# Tuning a minibinder against a phage XkdN-like protein

The target, a phage XkdN-like protein: MTIKKEYNVNDFLAENVKQERLTKEIKITGYKEPFVIQSITSEEFDQLQKQATSRMISKKTYQEVEKSDSNKFTDLLIEKSVVVPNLHDEKLQKSWGCIAEPAKMLRKMIAKAGEYGDLLEAISEISGFDADKLSNFVEIAKN

The starting minibinder, 63 residues long: SSWALKAMIFNAYLLIGIANRYIEEAEESEDGDEEEIAELRAIIEIAEEALEILQEIQREEDQ

Co-folded model of the target and the binder:
Amino acid sequence: MTIKKEYNVNDFLAENVKQERLTKEIKITGYKEPFVIQSITSEEFDQLQKQATSRMISKKTYQEVEKSDSNKFTDLLIEKSVVVPNLHDEKLQKSWGCIAEPAKMLRKMIAKAGEYGDLLEAISEISGFDADKLSNFVEIAKN
Amino acid sequence: SSWALKAMIFNAYLLIGIANRYIEEAEESEDGDEEEIAELRAIIEIAEEALEILQEIQREEDQ
């Protein structure tokens, strides 16, 4: 019987493994402190996509089909990824007139579309979803 | 589903969201370029069609 003495299964137990997220600071015009985003996992992507997907009746077949809501996906992504500022802080939400609407609040807080885009691109990059870079899509759209 | 497929779907969502934000900015401006807005809307339509195709592929892979 051959057992490697270098191996200790205790090093891989869930309670002994600290899994940390990647984070990134993003400077946004008008704020003294940077925004901070965190990476999302593949499992979280699945959850967000499922939450953004609804059922509707096909006019063609009268059967239920699934349809994705891209705006809802982006809102959920922002709520999951943005850790500073805390978009669920009630004082912050009241200040922006966005009670219980954290993603809408963020869109108001970041007035420049380009900086909103930079934030979303950064989330994609640190989460490892940049196989086809978003900047390539944007450049194609300009042409 | 494969990681590459998820990455393409994720970035399609982001492209649509970013394009919509540019449209909102342009529509709020008195100097907004209607031709640019029309181009962004056309890009969104193409991206939404691509997203539907990618998600159909994803559903077939997840069987």

The binder lays its first helix across a largely helical site. Early in that helix, binder Phe10 sits among target Phe45, Phe73, Leu77, Ser124 and Phe129, a mostly hydrophobic pocket. Further along, binder Leu14 and Ile18 cover target Leu120, and binder Arg21 reaches the backbone of a target loop. The second helix adds hydrogen bonds to target Gln49 and Ser68.

All structures and outcomes here come from computation, not from experiment.

## Lys6Phe

The first candidate, Lys6Phe, is predicted to bind more weakly than the parent sequence, meaning the best design so far. Binder Lys6 hydrogen-bonds to target Ser42, rests on Phe45 and forms a salt bridge with Asp46. Phenylalanine gives up the polar interactions while reaching target Phe129, and binder Gln55 loses its bond to target Ser68. A bulky, rigid ring here may shift how the binder sits. The swap is dropped.

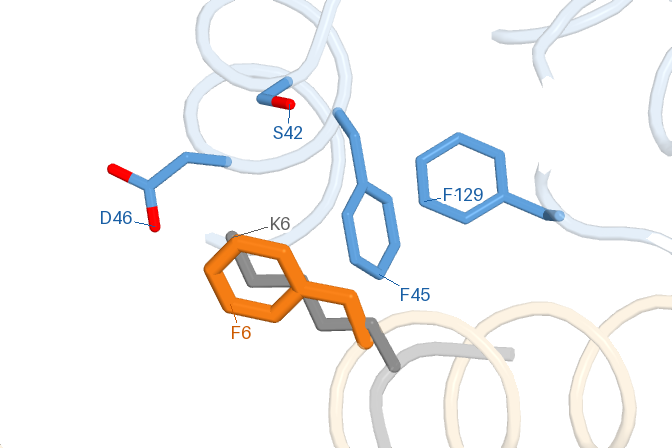
Lys6Phe beside target Ser42, Phe45, Asp46 and Phe129, with the old side chain gray, the new one orange and target residues blue. Here and below, any dashes link polar atoms that lie close in one sampled model; only those that persist from model to model count as bonds in the text.

## Tyr13Met, Leu15Tyr and Gln58Phe

For Tyr13Met, Leu15Tyr and Gln58Phe together, predicted binding is lower. Binder Met13 still touches target Ser70 and Phe73 but has no hydrogen bond to Ser68. Binder Tyr15 leaves target Phe137 for Leu134 and a hydrogen bond to Glu121. On the second helix, binder Phe58 loses the bond to target Gln49 and finds no lasting partner. No single swap can be blamed, and none is kept.

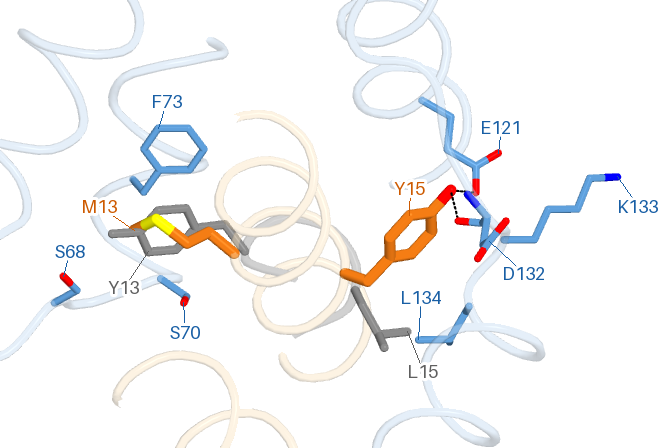
Tyr13Met and Leu15Tyr with target Ser68, Ser70, Phe73, Glu121 and Leu134.

## Tyr13Phe

As far as binding the target goes, Tyr13Phe is predicted to be beneficial. Removing the hydroxyl ends the hydrogen bond to target Ser68, but the ring now lies against target Gln49 and Ser68 as well as Ser70 and Phe73. A hydroxyl must shed water to enter an interface, and this one may not have repaid that cost. Phe13 joins the parent sequence.

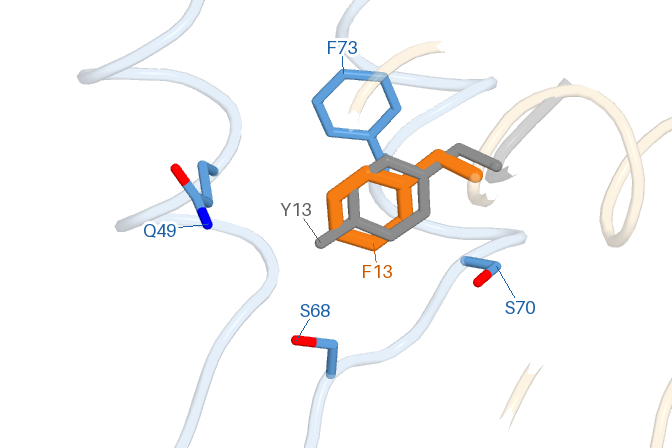
Tyr13Phe among target Gln49, Ser68, Ser70 and Phe73.

## Phe10Leu

The binder with Phe10Leu is a weaker predicted hit than the parent sequence. Leucine stays in the hydrophobic pocket but no longer reaches target Leu77. Binder Asn11 also loses its hydrogen bonds to target Ser124 and the Phe129 backbone, and binder Ile18 parts from target Leu120. The shorter, branched side chain probably fills the pocket less well, so hydrophobicity alone seems insufficient. Phe10 stays.

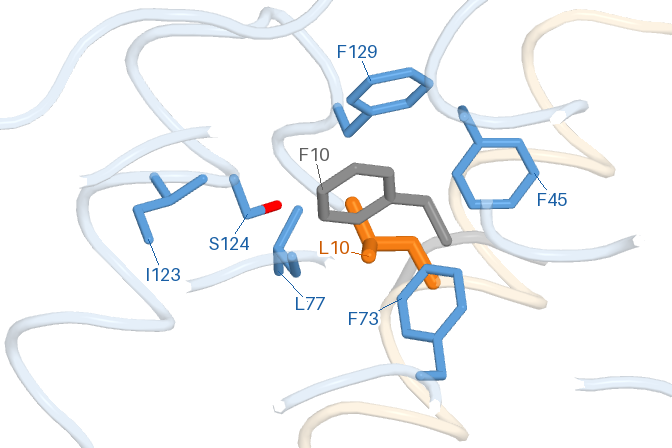
Phe10Leu with target Phe45, Phe73, Leu77, Ser124 and Phe129.

## Phe10Glu, Asn11Phe and Ile18Leu

This candidate combines Phe10Glu, Asn11Phe and Ile18Leu, and is predicted to bind far more weakly than the parent sequence. It cannot be placed reliably on the target, so its contacts are unknown. Burying glutamate's charge in a hydrophobic pocket is a plausible cause. However, phenylalanine also lacks the hydrogen-bonding amide of binder Asn11, and leucine reshapes the surface facing target Gly117 and Leu120. All are discarded.

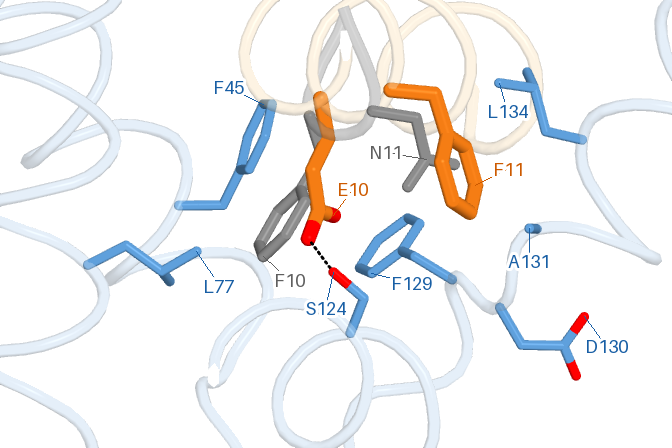
Phe10Glu and Asn11Phe with target Phe45, Leu77, Ser124, Phe129 and Asp130.

## Trp3Met and Arg21Lys

For Trp3Met with Arg21Lys, computed binding is steady. Binder Met3 trades a hydrogen bond to the target Gly128 backbone for contact with Phe129. Binder Lys21 keeps arginine's bonds to the backbone of target Arg107 and Ile110 but misses Ala111, its amine spanning less than arginine's broad guanidinium group. Binder Tyr22 also slips off target Gly114. The parent sequence is unchanged.

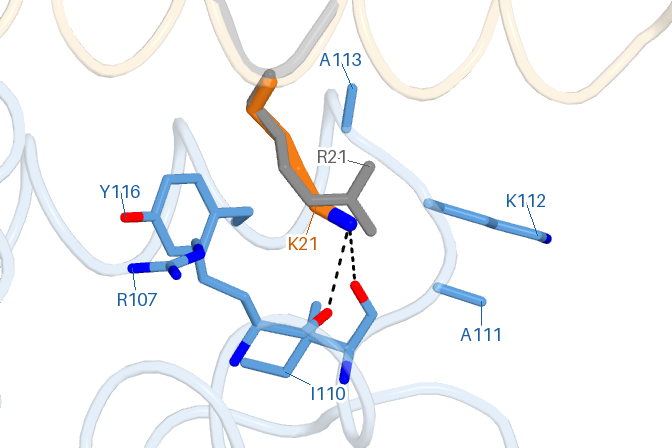
Arg21Lys beside target Arg107, Ile110, Ala111, Ala113 and Tyr116.

## Gly17Pro and Ile18Val

In terms of predicted binding, Gly17Pro with Ile18Val is neutral. Binder Gly17 only grazes the target, whereas proline's ring meets target Ser70 and Thr74, and binder Leu14 gains target Leu77. Against that, the smaller binder Val18 loses target Leu120, and binder Asn20 loses its hydrogen bond to target Asn71. Gains and losses may cancel, and neither swap is kept.

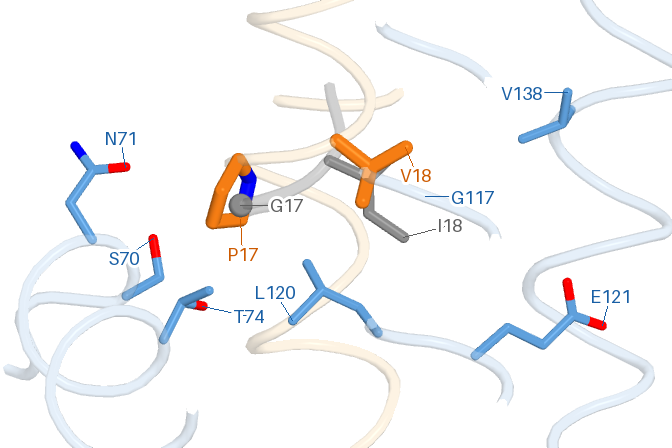
Gly17Pro and Ile18Val with target Ser70, Asn71, Thr74, Gly117 and Leu120.

## Phe10Met, Gly17Pro and Tyr22Phe

The binder with Phe10Met, Gly17Pro and Tyr22Phe is a stronger predicted hit than the parent sequence. Flexible binder Met10 touches the same pocket residues as phenylalanine, including target Leu77, and binder Phe22 stays on target Ala113 and Gly114. Binder Pro17 meets target Thr74, while binder Leu14 gains target Thr74 and Leu77. Hydrogen bonds are lost from binder Asn11 to the target Phe129 backbone and from binder Asn20 to target Asn71.

Proline usually strains a helix, but closer packing may compensate here. The credit cannot be divided from this comparison, and all three swaps enter the parent sequence.

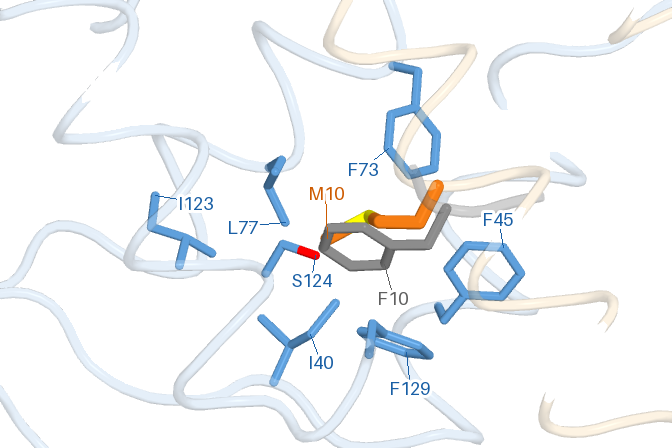
Phe10Met among target Phe45, Phe73, Leu77, Ser124 and Phe129.

## Gln63Ser

With Gln63Ser, the binder is expected to bind about as strongly as the parent sequence. This is the binder's last residue, beyond the second helix, and neither side chain holds a lasting contact with the target. The swap is not kept.

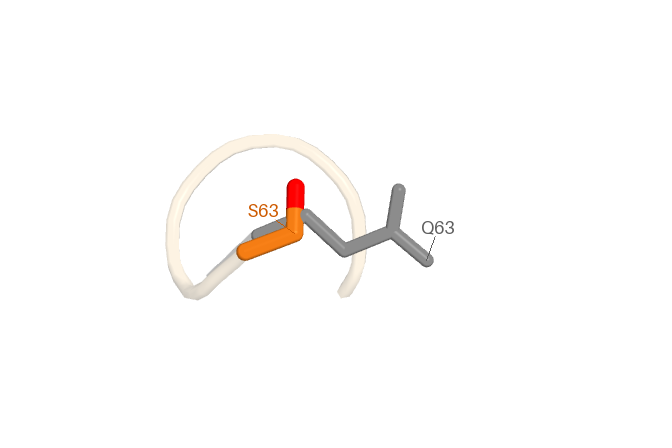
Gln63Ser, with no target residue near enough to draw.

## Ile18Val and Arg21Lys

For Ile18Val with Arg21Lys, modelled binding holds level. Binder Val18 exchanges target Leu120 for Tyr116, and binder Lys21 gives up the target Ala111 backbone but lies against Arg107. That target arginine also gains a hydrogen bond to the binder Pro17 backbone and a salt bridge with binder Glu24. New contacts need not add up to a net gain, and the parent sequence stands.

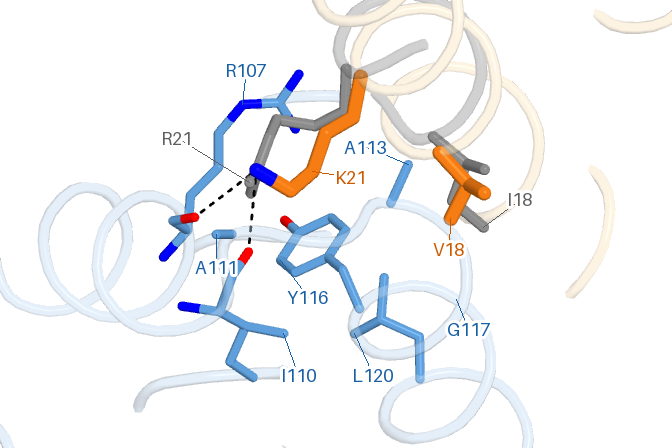
Ile18Val and Arg21Lys with target Arg107, Ile110, Ala111, Tyr116 and Leu120.

## Met10Phe

As far as binding goes, the reversal Met10Phe is predicted to be neutral. Both side chains touch target Phe45, Phe73, Leu77, Ser124 and Phe129. Because it isolates position 10, this candidate suggests that the earlier gain comes from Gly17Pro, Tyr22Phe or their combination. It also supports reach as the quality leucine lacks. Met10 remains.

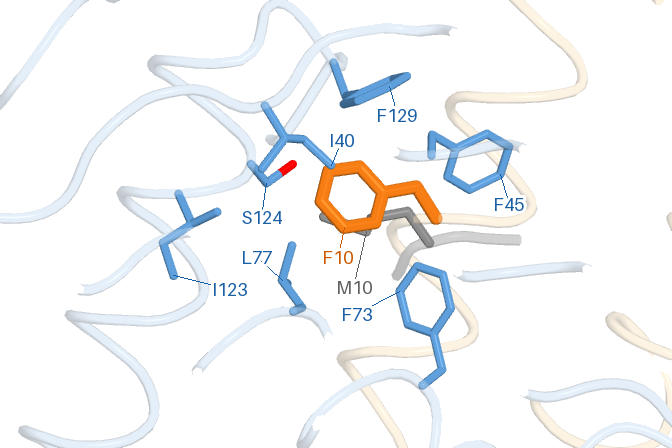
Met10Phe with target Phe45, Phe73, Leu77, Ser124 and Phe129.

## Ile16Met

The binder with Ile16Met is a predicted hit comparable to the parent sequence. Either side chain rests on target Ser70 alone, so methionine's extra length apparently finds nothing more to cover. Ile16 is retained.

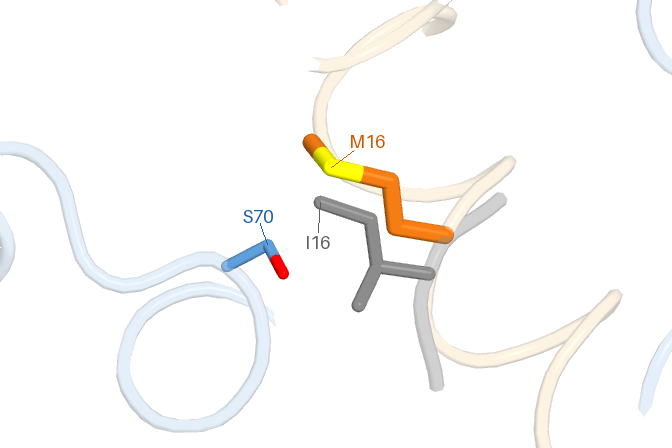
Ile16Met next to target Ser70.

## Lys6Leu and Phe13Leu

This candidate carries Lys6Leu and Phe13Leu, and is predicted to bind about as strongly as the parent sequence. Binder Leu6 keeps target Phe45 but loses the polar links to Ser42 and Asp46. Binder Leu13 keeps target Ser70 and Phe73 while leaving Gln49 and Ser68. The salt bridge thus looks dispensable, which points toward ring shape or bulk as the trouble with Lys6Phe. Neither leucine is adopted.

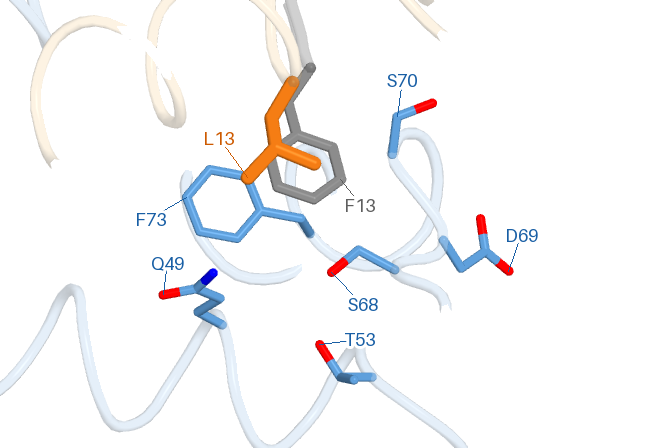
Phe13Leu among target Gln49, Ser68, Ser70 and Phe73.

## Phe13Ser and Phe22Val

For Phe13Ser with Phe22Val, predicted binding falls. Small, polar binder Ser13 touches only target Phe73, abandoning Gln49, Ser68 and Ser70. Binder Val22 just brushes target Ala113, where the ring covered both Ala113 and Gly114. Lost packing is the likely cause, though either position or both could be responsible. Both phenylalanines stay.

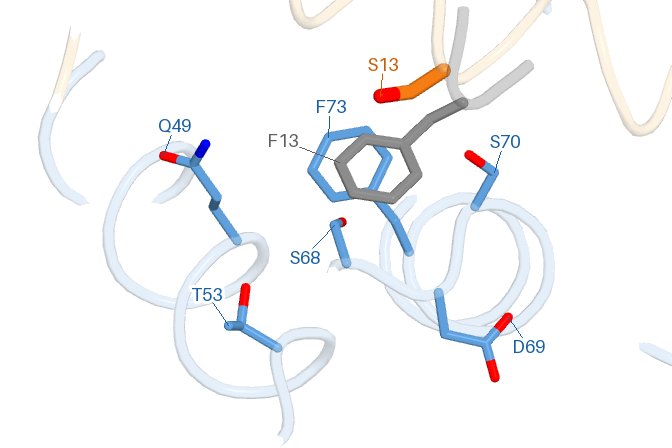
Phe13Ser with target Gln49, Ser68, Ser70 and Phe73.

## Met10Tyr, Leu14Val and Gln55Thr

Where binding is concerned, Met10Tyr, Leu14Val and Gln55Thr together are predicted to be severely detrimental. No trustworthy bound arrangement emerges, leaving only the old contacts to reason from. Tyrosine may push a hydroxyl into the hydrophobic pocket. Valine may fall short of target Phe73, Thr74, Leu77 and Leu120, which binder Leu14 covers, and threonine may miss the hydrogen bonds of binder Gln55 to target Thr53 and Ser68. The set is rejected.

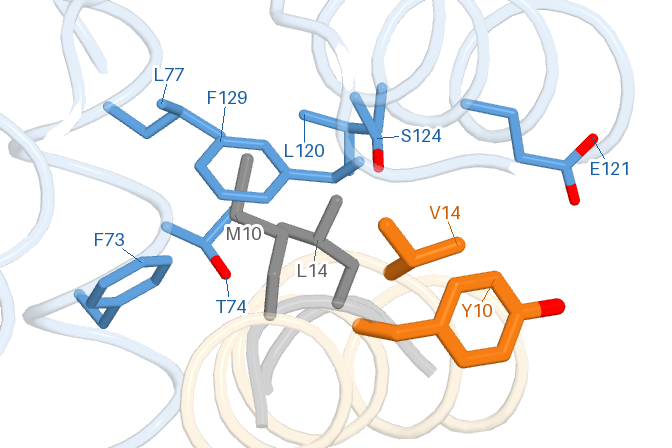
Met10Tyr and Leu14Val laid onto the earlier design's pose, with target Phe73, Thr74, Leu77, Leu120 and Phe129.

## Trp3Asp

The binder with Trp3Asp is computed to be on a par with the parent sequence. Binder Trp3 lies against target Gly128 and hydrogen-bonds to its backbone, whereas aspartate scarcely reaches target Ser42. Tolerance of so drastic a change suggests that this tip of the helix contributes little. Trp3 stays.

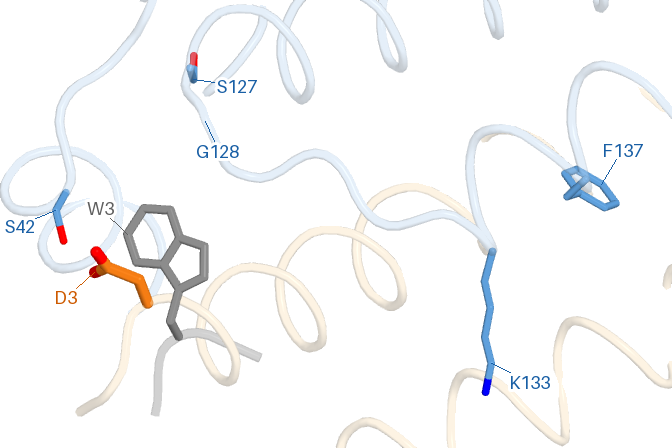
Trp3Asp with target Ser42, Ser127 and Gly128.

## Ala7Ser and Arg21Lys

This candidate pairs Ala7Ser with Arg21Lys, and is predicted to bind more strongly than the parent sequence. Binder Ser7 keeps alanine's contact with target Phe129, and also touches Asp130 and hydrogen-bonds to its backbone. Binder Lys21 again trades the target Ala111 bond for contact with Arg107, which bonds to the binder Pro17 backbone. Binder Ile18 gains target Tyr116, and binder Trp3 shifts its packing from target Gly128 to Asp130.

Earlier candidates containing Arg21Lys are neutral, which hints that serine's small polar side chain suits this target loop. Ala7Ser is never tested alone, however, so the gain belongs to the pair. Both are kept.

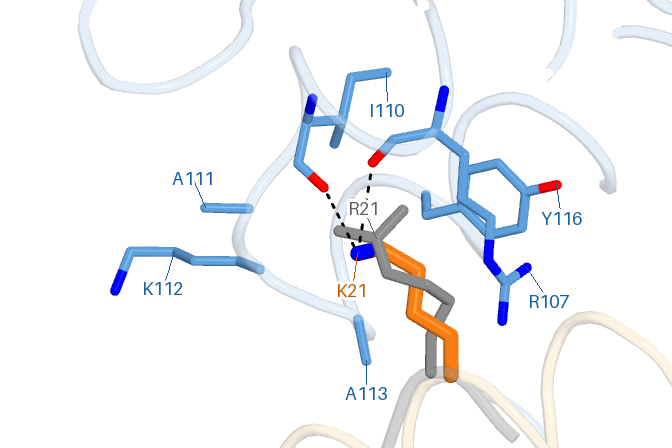
Arg21Lys with target Arg107, Ile110, Ala111, Ala113 and Tyr116.

## The resulting design

The best design overall: SSWALKSMIMNAFLLIPIANKFIEEAEESEDGDEEEIAELRAIIEIAEEALEILQEIQREEDQ

It carries Ala7Ser, Phe10Met, Tyr13Phe, Gly17Pro, Arg21Lys and Tyr22Phe, all on the first helix. Its interface is modelled with confidence, and its predicted binding is far better than that of the starting design.

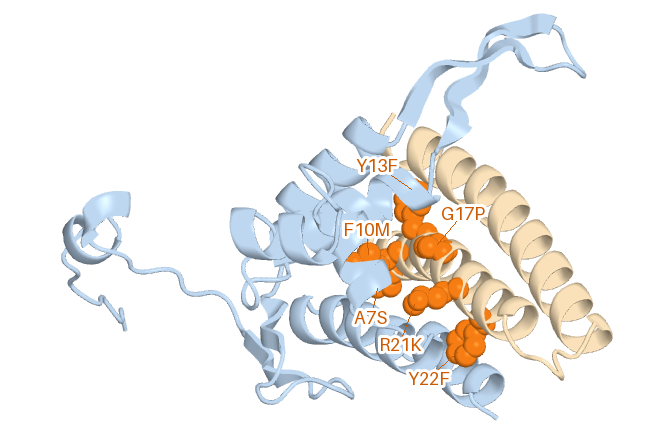
The whole final complex, with the target pale blue, the binder pale orange and side chains that differ from the start as orange spheres.

## What this target wants from a binder

The predictions favor a helix with a well-filled hydrophobic face. Binder position 10 calls for a nonpolar side chain that reaches target Leu77, with methionine and phenylalanine serving about equally. Binder Leu14 and Ile18 extend that face over target Leu120. At binder position 13, phenylalanine is favored over tyrosine, and leucine appears tolerable. Binder Pro17 against target Thr74 and binder Phe22 over target Ala113 and Gly114 are favored in combination.

Around this core, the predictions favor hydrogen-bond donors facing the target's loop backbone: serine at binder position 7 for target Asp130, together with lysine at position 21 for target Ile110, which arginine also reaches. Binder positions 3, 16 and 63 tolerate the swaps tried, and position 6 seems not to need its charge.

The predictions argue against phenylalanine at binder position 6, leucine at 10, and shrinking 13 and 22 together. The largest predicted losses both involve a charged or hydroxyl-bearing side chain at position 10. Other swaps accompany it each time, but keeping that pocket nonpolar and full is the prudent choice.